User: I have a 76-residue minibinder against a DUF6292 domain-containing protein from Actinomycetota. How does it sit on the target?

Target: MTDHREPLEHPDSWVDAARNYMTQSVHALLQRGLGIDRSWLDPSDPRDATVVLADTRALVWDEVTGWRIGRFGSGAQGVRTALEGAVHLGGGPLPPPAELARRVARGTAGPRREYRSYADSDGFDEVLRRY

Starting design: SGFKKVFELAIAFLKKYAGKMTEQEISDVFYGAQAYYRLQKEKLKGNPKKRRKLRASYSEFQREMQKVYDKWKRKR

The two are predicted to dock like this:
């Protein structure tokens, strides 16, 4: 388990496709003054990523439901993160990093939504990789 | 199918030995299972029936592994 604020390169190239988006999201959070302890990519199907904040909260992104935030319960590289009291931030499956950071700072909360199926060819992977 | 057996053996191994493993060793089993899943998914390109069975088996593996990890973490 590494202790890096930005996610490290992942050996599975499918999972690694989210790295640039997650890195830019980490940077946007830092620019808003949110402390970051560590982050990681994985697992997949759907692709998932976690950002642990310095204030005991964590953010989880997945390619189906987008972002959610809660208190960090459990999680590690390769393991899906469990959040306590999780709320969904909205903004779709791939909100711009600055918009994500704004929603975190405002305390945005909304219902869980499934914006897409990760099994369907809908152009999402191409958009994700362009970050 | 052979891939279901692979996932079942990985689950059984971790249920038996996780108490004596480091977090990195547990994560390595997760990594190995993800790599195996990805290879099988690519091999089954063009076979949607087997791909659905593979995905179901991997999803069950992920759920069971989450339980093993959560139990391991609580002891730490």
């Amino acid at each position: 388990m590494t202790d890096h604020r930005e996610p490290l390169e992942h050996p599975d190239s499918w999972v690694d496709a989210a790295r640039n988006y997650m890195t830019q999201s980490v940077h946007a959070l830092l620019q808003r003054g949110l402390g970051i302890d560590r982050s990681w990519l994985d697992p997949s199907d759907p692709r998932d990523a976690t950002v642990v904040l310095a204030d005991t909260r964590a953010l989880v992104w997945d390619e189906v439901t987008g972002w959610r935030i809660g208190r960090f319960g459990s999680g590690a590289q390769g393991v899906r993160t469990a959040l306590e009291g999780a709320v969904h931030l909205g903004g779709g499956p791939l909100p711009p990093p600055a918009e994500l950071a704004r929603r975190v700072a405002r305390g945005t909360a909304g219902p869980r939504r499934e914006y897409r199926s990760y099994a369907d060819s809908d152009g999402f992977d191409e958009v994700l990789r362009r970050y | 199918s052979g891939f279901k057996k692979v996932f079942e053996l990985a689950i059984a191994f971790l249920k038996k030995y996780a108490g004596k493993m480091t977090e990195q060793e547990i994560s390595d089993v997760f990594y190995g299972a993800q790599a195996y899943y990805r290879l099988q998914k690519e091999k089954l390109k063009g076979n949607p029936k087997k791909r659905r069975k593979l995905r179901a088996s991997y999803s069950e593996f992920q759920r069971e592994m989450q339980k093993v990890y959560d139990k391991w973490k609580r002891k730490r």

Expert: It binds through its second and third helices. All structures and binding effects here are computed predictions, not measurements.

On helix 2, binder S27, F30 and Y31 meet the target loop from Q77 to V79. Further along, binder R38 forms a salt bridge with target D12, while binder Y37 and K41 engage target D45. On helix 3, binder R55 reaches target Y118, and binder Q62, Q66 and Y69 hydrogen-bond to the target backbone.

Each candidate is made from the best design so far, the reference, and compared with it.

User: Binder D70 hydrogen-bonds to target S74. What does D to T at position 70 do to binding?

Expert: It is predicted to weaken binding, so the reference stays. No reliable pose emerges, which leaves the cause open.

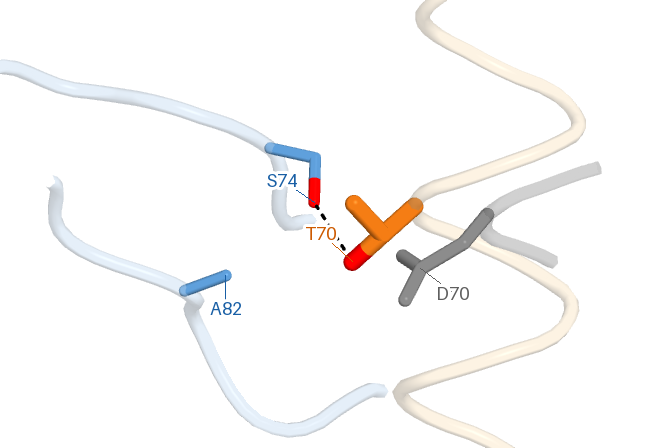
D to T at position 70, with the old side chain gray, the new one orange, and target S74 and A82 blue. Throughout, dashed lines are the polar contacts of just the one model drawn; the text follows the consensus of the predictions, so the two can differ.

User: Binder R38 lies against target D12 and W14, pairing with the aspartate's charge. Should I expect R to K at position 38 to boost binding?

Expert: No, expect a decline. The placement is uncertain, but lysine keeps the charge, so arginine's reach or flat guanidinium group may matter too.

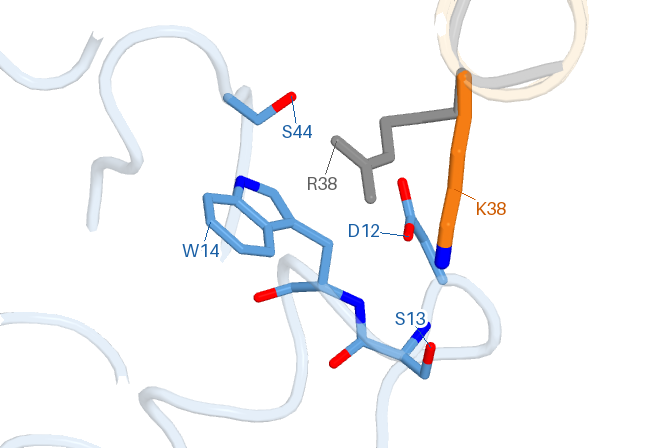
R to K at position 38, laid onto the reference pose beside target D12 and W14.

User: Binder Y31 contacts target H10, P11 and Q77, binder Y69 covers target S74 to A76 and V79, and binder D70 bonds to target S74. Does combining Y to L at position 31, Y to H at position 69 and D to A at position 70 strengthen binding?

Expert: Yes, predicted binding strengthens greatly, and this becomes the reference. L31 rests on target Q77, H69 lies over target G75, A76 and V79, and A70 only grazes target S74. Smaller side chains may let the helices settle against this loop, though no single edit can take the credit.

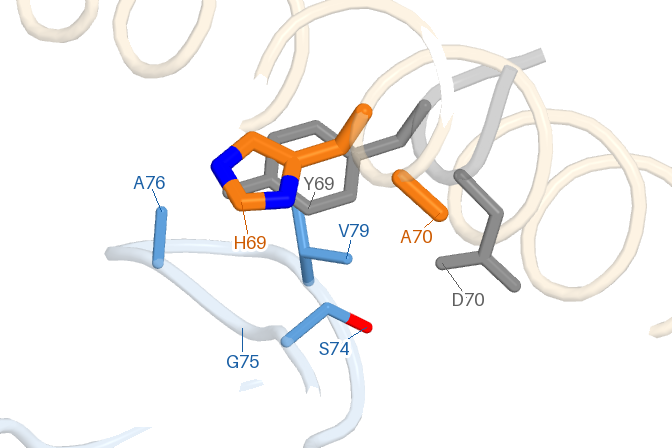
Y to H at position 69 and D to A at position 70, with target S74, G75, A76 and V79.

User: Binder Y37 hydrogen-bonds to target D45, binder R38 now bridges target D12 and D45, and binder Q62 bonds to target S44 and R80. Would you expect Y to R at position 37, R to N at position 38 and Q to V at position 62 to loosen the hold?

Expert: Yes, the modelled hold loosens sharply, with no dependable pose. Three polar contacts change at once, so this candidate cannot separate their effects.

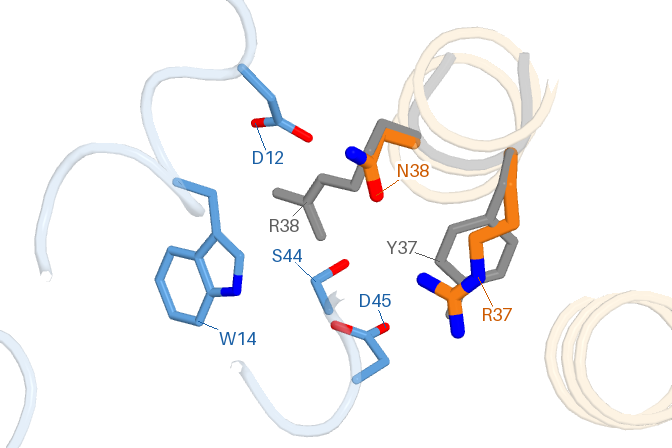
Y to R at position 37 and R to N at position 38, laid onto the reference pose near target D12, W14 and D45.

User: Binder Y37 also packs against target D45. What does Y to R at position 37 do alone?

Expert: It weakens predicted binding greatly, and the binder cannot be placed with confidence. A positive charge beside an aspartate looks attractive, but it apparently cannot replace tyrosine's ring and hydroxyl.

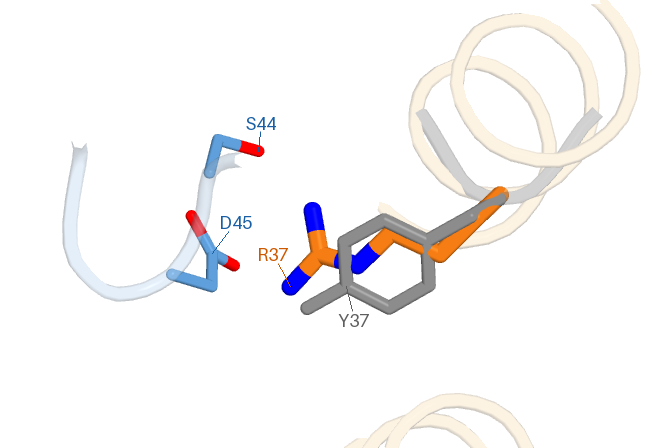
Y to R at position 37, laid onto the reference pose beside target S44 and D45.

User: Binder Q66 touches target V79 and hydrogen-bonds to the backbone of target R80. Should I expect Q to N at position 66 to boost binding?

Expert: No, expect a steep decline. N66 keeps both interactions, so the contacts don't explain it. Perhaps the shorter side chain reaches that backbone only at a cost to the surrounding fit.

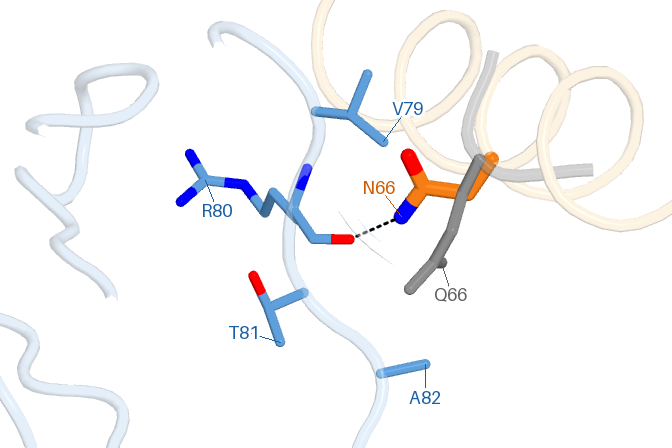
Q to N at position 66, with target V79 to A82.

User: Binder E23 touches target M1 and A76, binder K41 pairs with target D45, and binder K73 sits near the target's own R38, a like charge. Do E to L at position 23, K to R at position 41 and K to I at position 73 strengthen binding?

Expert: No, computed binding gets weaker. L23 keeps only target A76, I73 meets target S74, and R41 scarcely reaches target D45. Losing the salt bridge may outweigh any relief from repulsion, but the edits are not isolated.

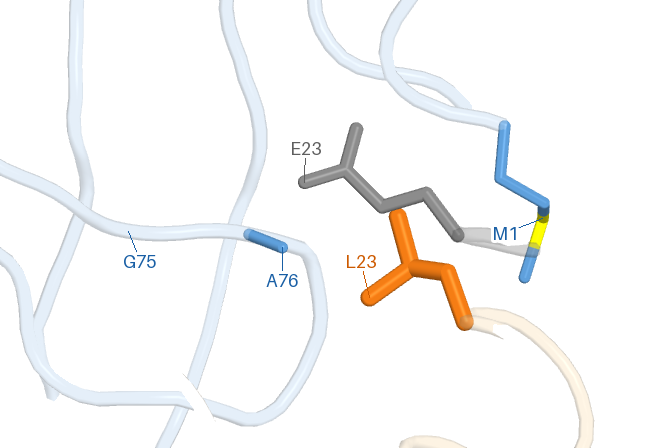
E to L at position 23, with target M1, G75 and A76.

User: Binder Q66 holds the target's R80 backbone through its amide. Would you expect Q to M at position 66 to loosen the hold?

Expert: Yes, it is predicted to loosen. M66 leans on target R80, without the hydrogen bond or the packing on target V79. Together with the asparagine result, this suggests that both length and polarity matter here.

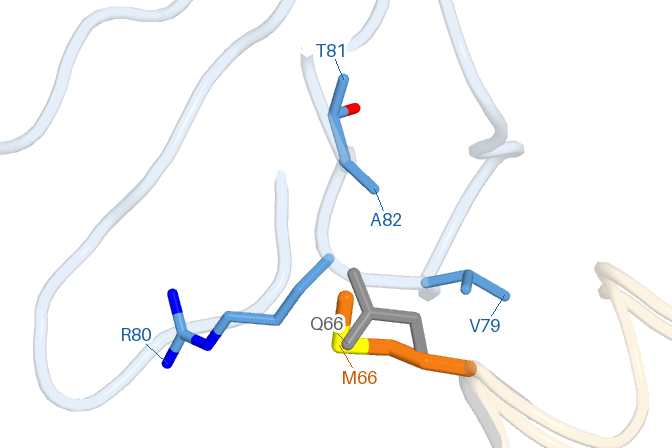
Q to M at position 66, with target V79 to A82.

User: Binder R38 spans target D12, W14 and D45. Actually, take its neighbors on the binding face first: binder E23 touches target M1 and A76, binder Q34 skims the target around D12 and P43, and binder Q62 bonds to target S44 and R80. What do E to W at position 23, Q to I at position 34 and Q to W at position 62 do?

Expert: They weaken predicted binding severely, leaving no trustworthy pose. Bulky, largely nonpolar groups may fit poorly against these loops, though the responsible edit is unknown.

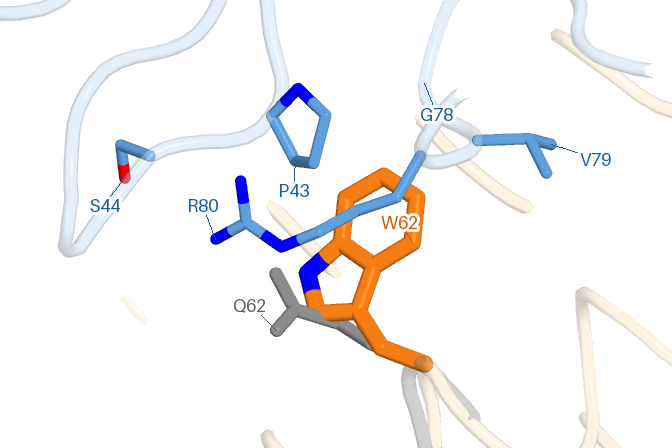
Q to W at position 62, laid onto the reference pose near target P43, S44 and G78 to R80.

User: Given binder R38's salt bridges to target D12 and D45, should I expect R to V at position 38 to boost binding?

Expert: No, a decline is expected. V38 still touches target D12, but the salt bridges and the contact with target W14 disappear, which probably accounts for the loss.

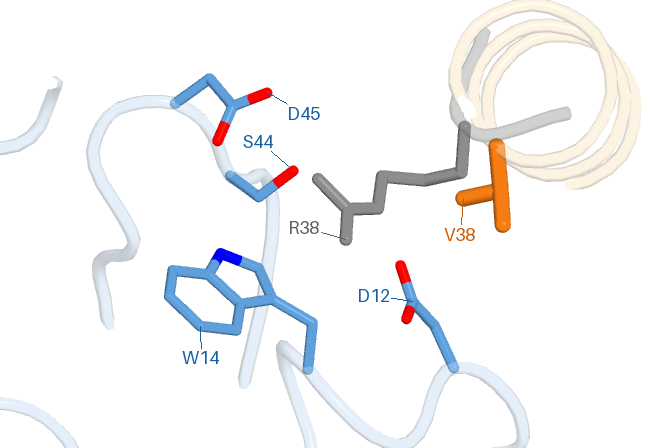
R to V at position 38, with target D12, W14, S44 and D45.

User: Binder E23 and Q24 both contact target M1, and binder R38 pairs with those aspartates. Do E to H at position 23, Q to F at position 24 and R to H at position 38 strengthen binding?

Expert: No, predicted binding gets much weaker, and the pose is uncertain. Losing the arginine plausibly contributes, though the other edits may too.

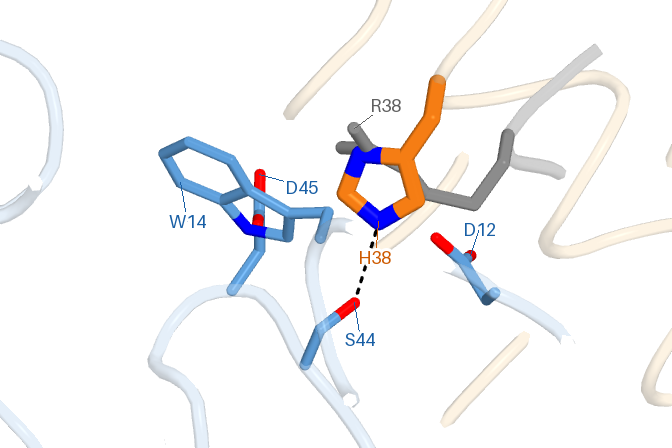
R to H at position 38, with target D12, W14, S44 and D45.

User: Binder F30 rests on target G78 and V79. Would you expect F to Y at position 30 to loosen the hold?

Expert: No, the modelled hold is about the same, and the reference keeps F30. Y30 retains target G78 and trades V79 for P43, apparently an even exchange.

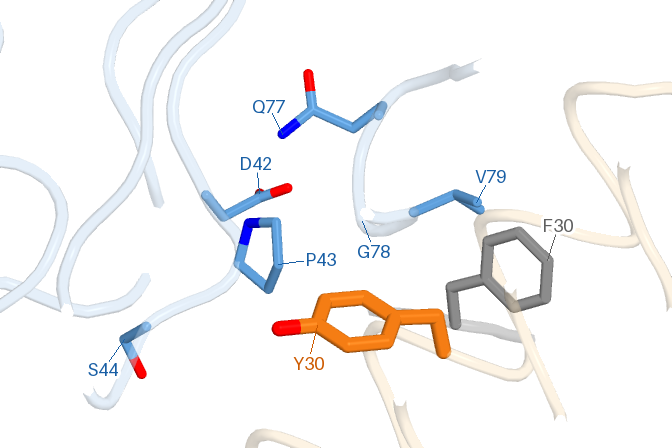
F to Y at position 30, with target P43, G78 and V79.

User: Binder R38 reaches target D12, W14 and D45. What does R to N at position 38 do by itself?

Expert: It weakens computed binding greatly. N38 hydrogen-bonds to target D12, likely a poor substitute for charge pairing and packing. The contacts don't explain why it costs more than valine.

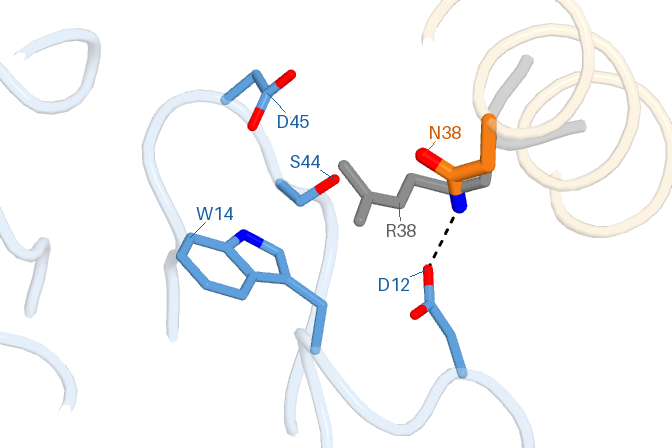
R to N at position 38, with target D12, W14, S44 and D45.

User: Binder Q34 only brushes target H10, D12, V15 and D42 to S44. Should I expect Q to H at position 34 to boost binding?

Expert: Yes, a boost is predicted, and this becomes the reference. H34 packs against target D12, P43 and S44 and hydrogen-bonds to S44. Its ring seems to fill the space between two target loops while still offering a polar partner.

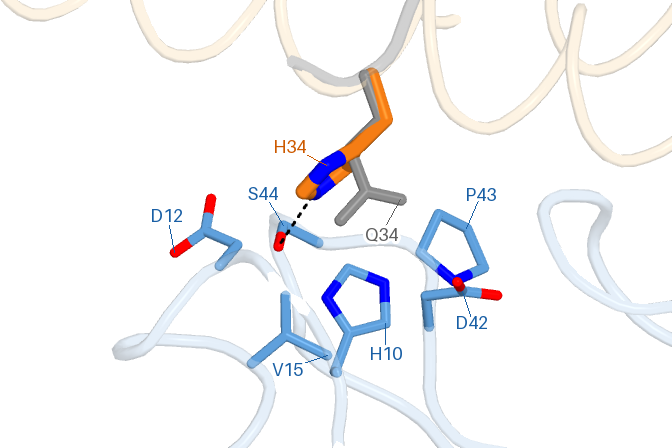
Q to H at position 34, with target H10, D12, P43 and S44.

User: Binder K71 has no lasting contact with the target. Does K to E at position 71 strengthen binding?

Expert: Yes, predicted binding strengthens, and the edit joins the reference. E71 makes no lasting contact either, but binder H34 and Q62 gain hydrogen bonds to the target backbone at S44 and R80, respectively. The effect is presumably indirect, perhaps from easing the binder's excess positive charge.

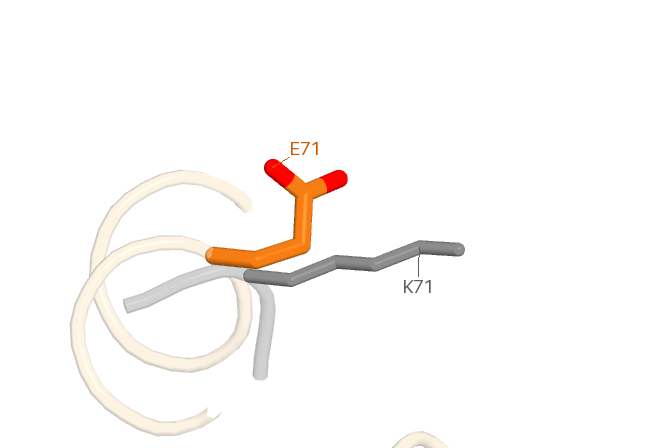
K to E at position 71, with no target residue close enough to draw.

User: Binder Y37 still packs against and bonds to target D45. Would you expect Y to L at position 37 to loosen the hold?

Expert: Yes, the predicted hold loosens greatly. L37 hardly reaches target S44 and D45, and binder H69 and K73 lose hydrogen bonds to the target backbone. As with arginine, the likely problem is losing a ring that positions a hydroxyl at the aspartate.

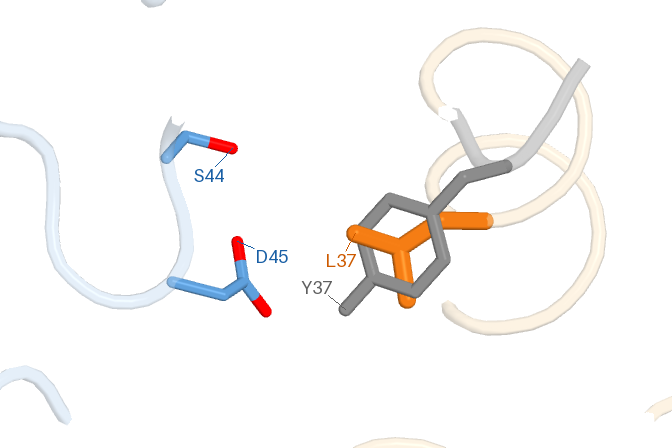
Y to L at position 37, with target S44 and D45.

User: Binder S27 and Q66 bond to the target backbone at Q77 and R80, and binder F30 covers target G78 and V79. What do S to L at position 27, F to I at position 30 and Q to A at position 66 do?

Expert: They weaken modelled binding. L27 meets target A76, I30 keeps only target G78, and A66 just grazes target V79 and R80. The two lost backbone bonds are a plausible cause, though the effects are entangled.

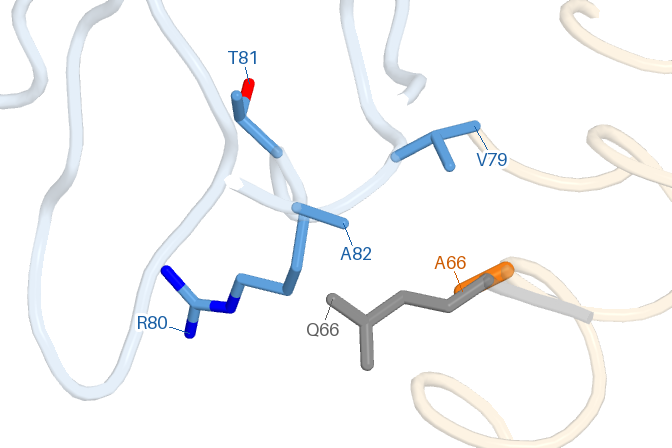
Q to A at position 66, with target V79 to A82.

User: Binder M65 lightly touches target V79. Should I expect M to H at position 65 to boost binding?

Expert: No, expect a large decline. H65 presses on target V79, while binder F30 loses that contact and binder L31 loses target H10. The rigid, polar ring may disturb the neighboring packing.

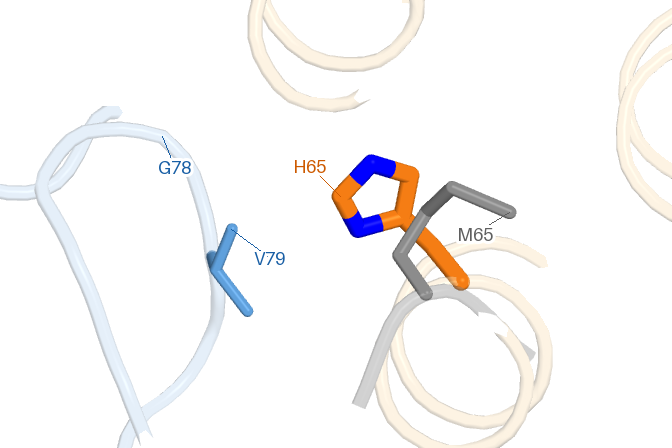
M to H at position 65, with target G78 and V79.

User: Binder F30 covers target G78 and V79, binder K41 pairs with target D45, and binder Y58 skims target P43, S44 and G78. Do F to V at position 30, K to R at position 41 and Y to E at position 58 strengthen binding?

Expert: No, predicted binding gets weaker. V30 and R41 keep their predecessors' contacts, but binder H34 loses its packing on target D12 and a hydrogen bond to target S44. E58 brings a negative charge near target D45, which may contribute.

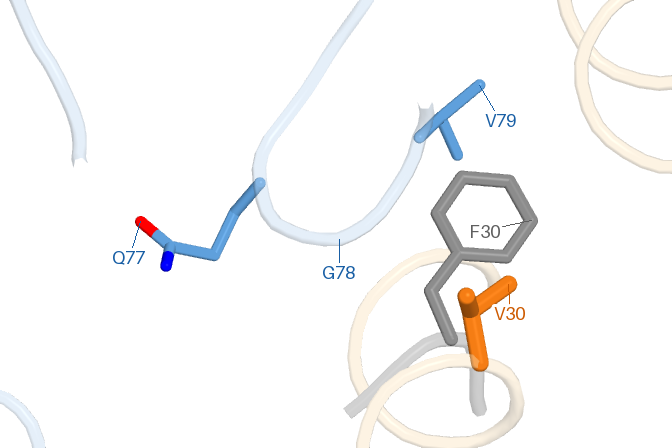
F to V at position 30, with target Q77, G78 and V79.

User: Which design ranks best overall?

Expert: The one carrying Y to L at position 31, Q to H at position 34, Y to H at position 69, D to A at position 70 and K to E at position 71. Its predicted binding is far better than the start's, and its interface is modelled with confidence.

Best design: SGFKKVFELAIAFLKKYAGKMTEQEISDVFLGAHAYYRLQKEKLKGNPKKRRKLRASYSEFQREMQKVHAEWKRKR

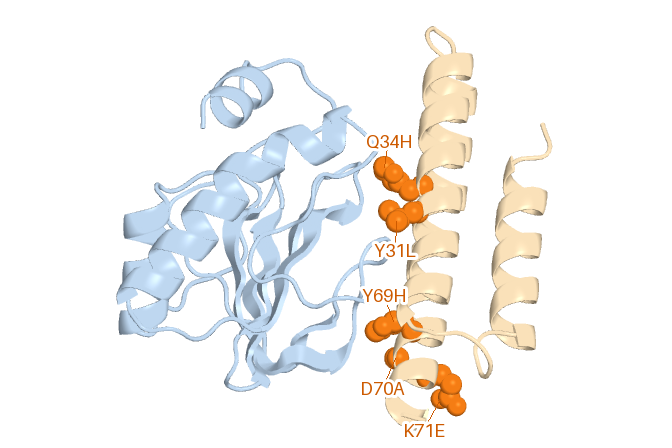
The whole final complex, with the target pale blue, the binder pale orange, and side chains that differ from the start as orange spheres.

User: What does this target want from a binder?

Expert: At the acidic patch formed by target D12 and D45, the predictions favor particular shapes as well as charge. On the binder, that means arginine at 38 to pair with D12 and lie against target W14, tyrosine at 37 and probably lysine at 41 to engage D45, and histidine at 34 to fit beside target P43 and S44. Binder R55 adds bonds to target D45 and Y118.

Along target G73 to R80, they favor hydrogen bonds to the backbone, supplied by binder S27, Q62, Q66, H69 and K73, with phenylalanine or tyrosine packing at binder position 30. The smaller binder residues L31, H69 and A70 are favored as a set, and glutamate at 71 appears to help from outside the interface.

The predictions argue against replacing binder Y37 or R38, even with a positively charged residue, against shortening binder Q66 or removing its amide, and against histidine at binder position 65 or threonine at 70.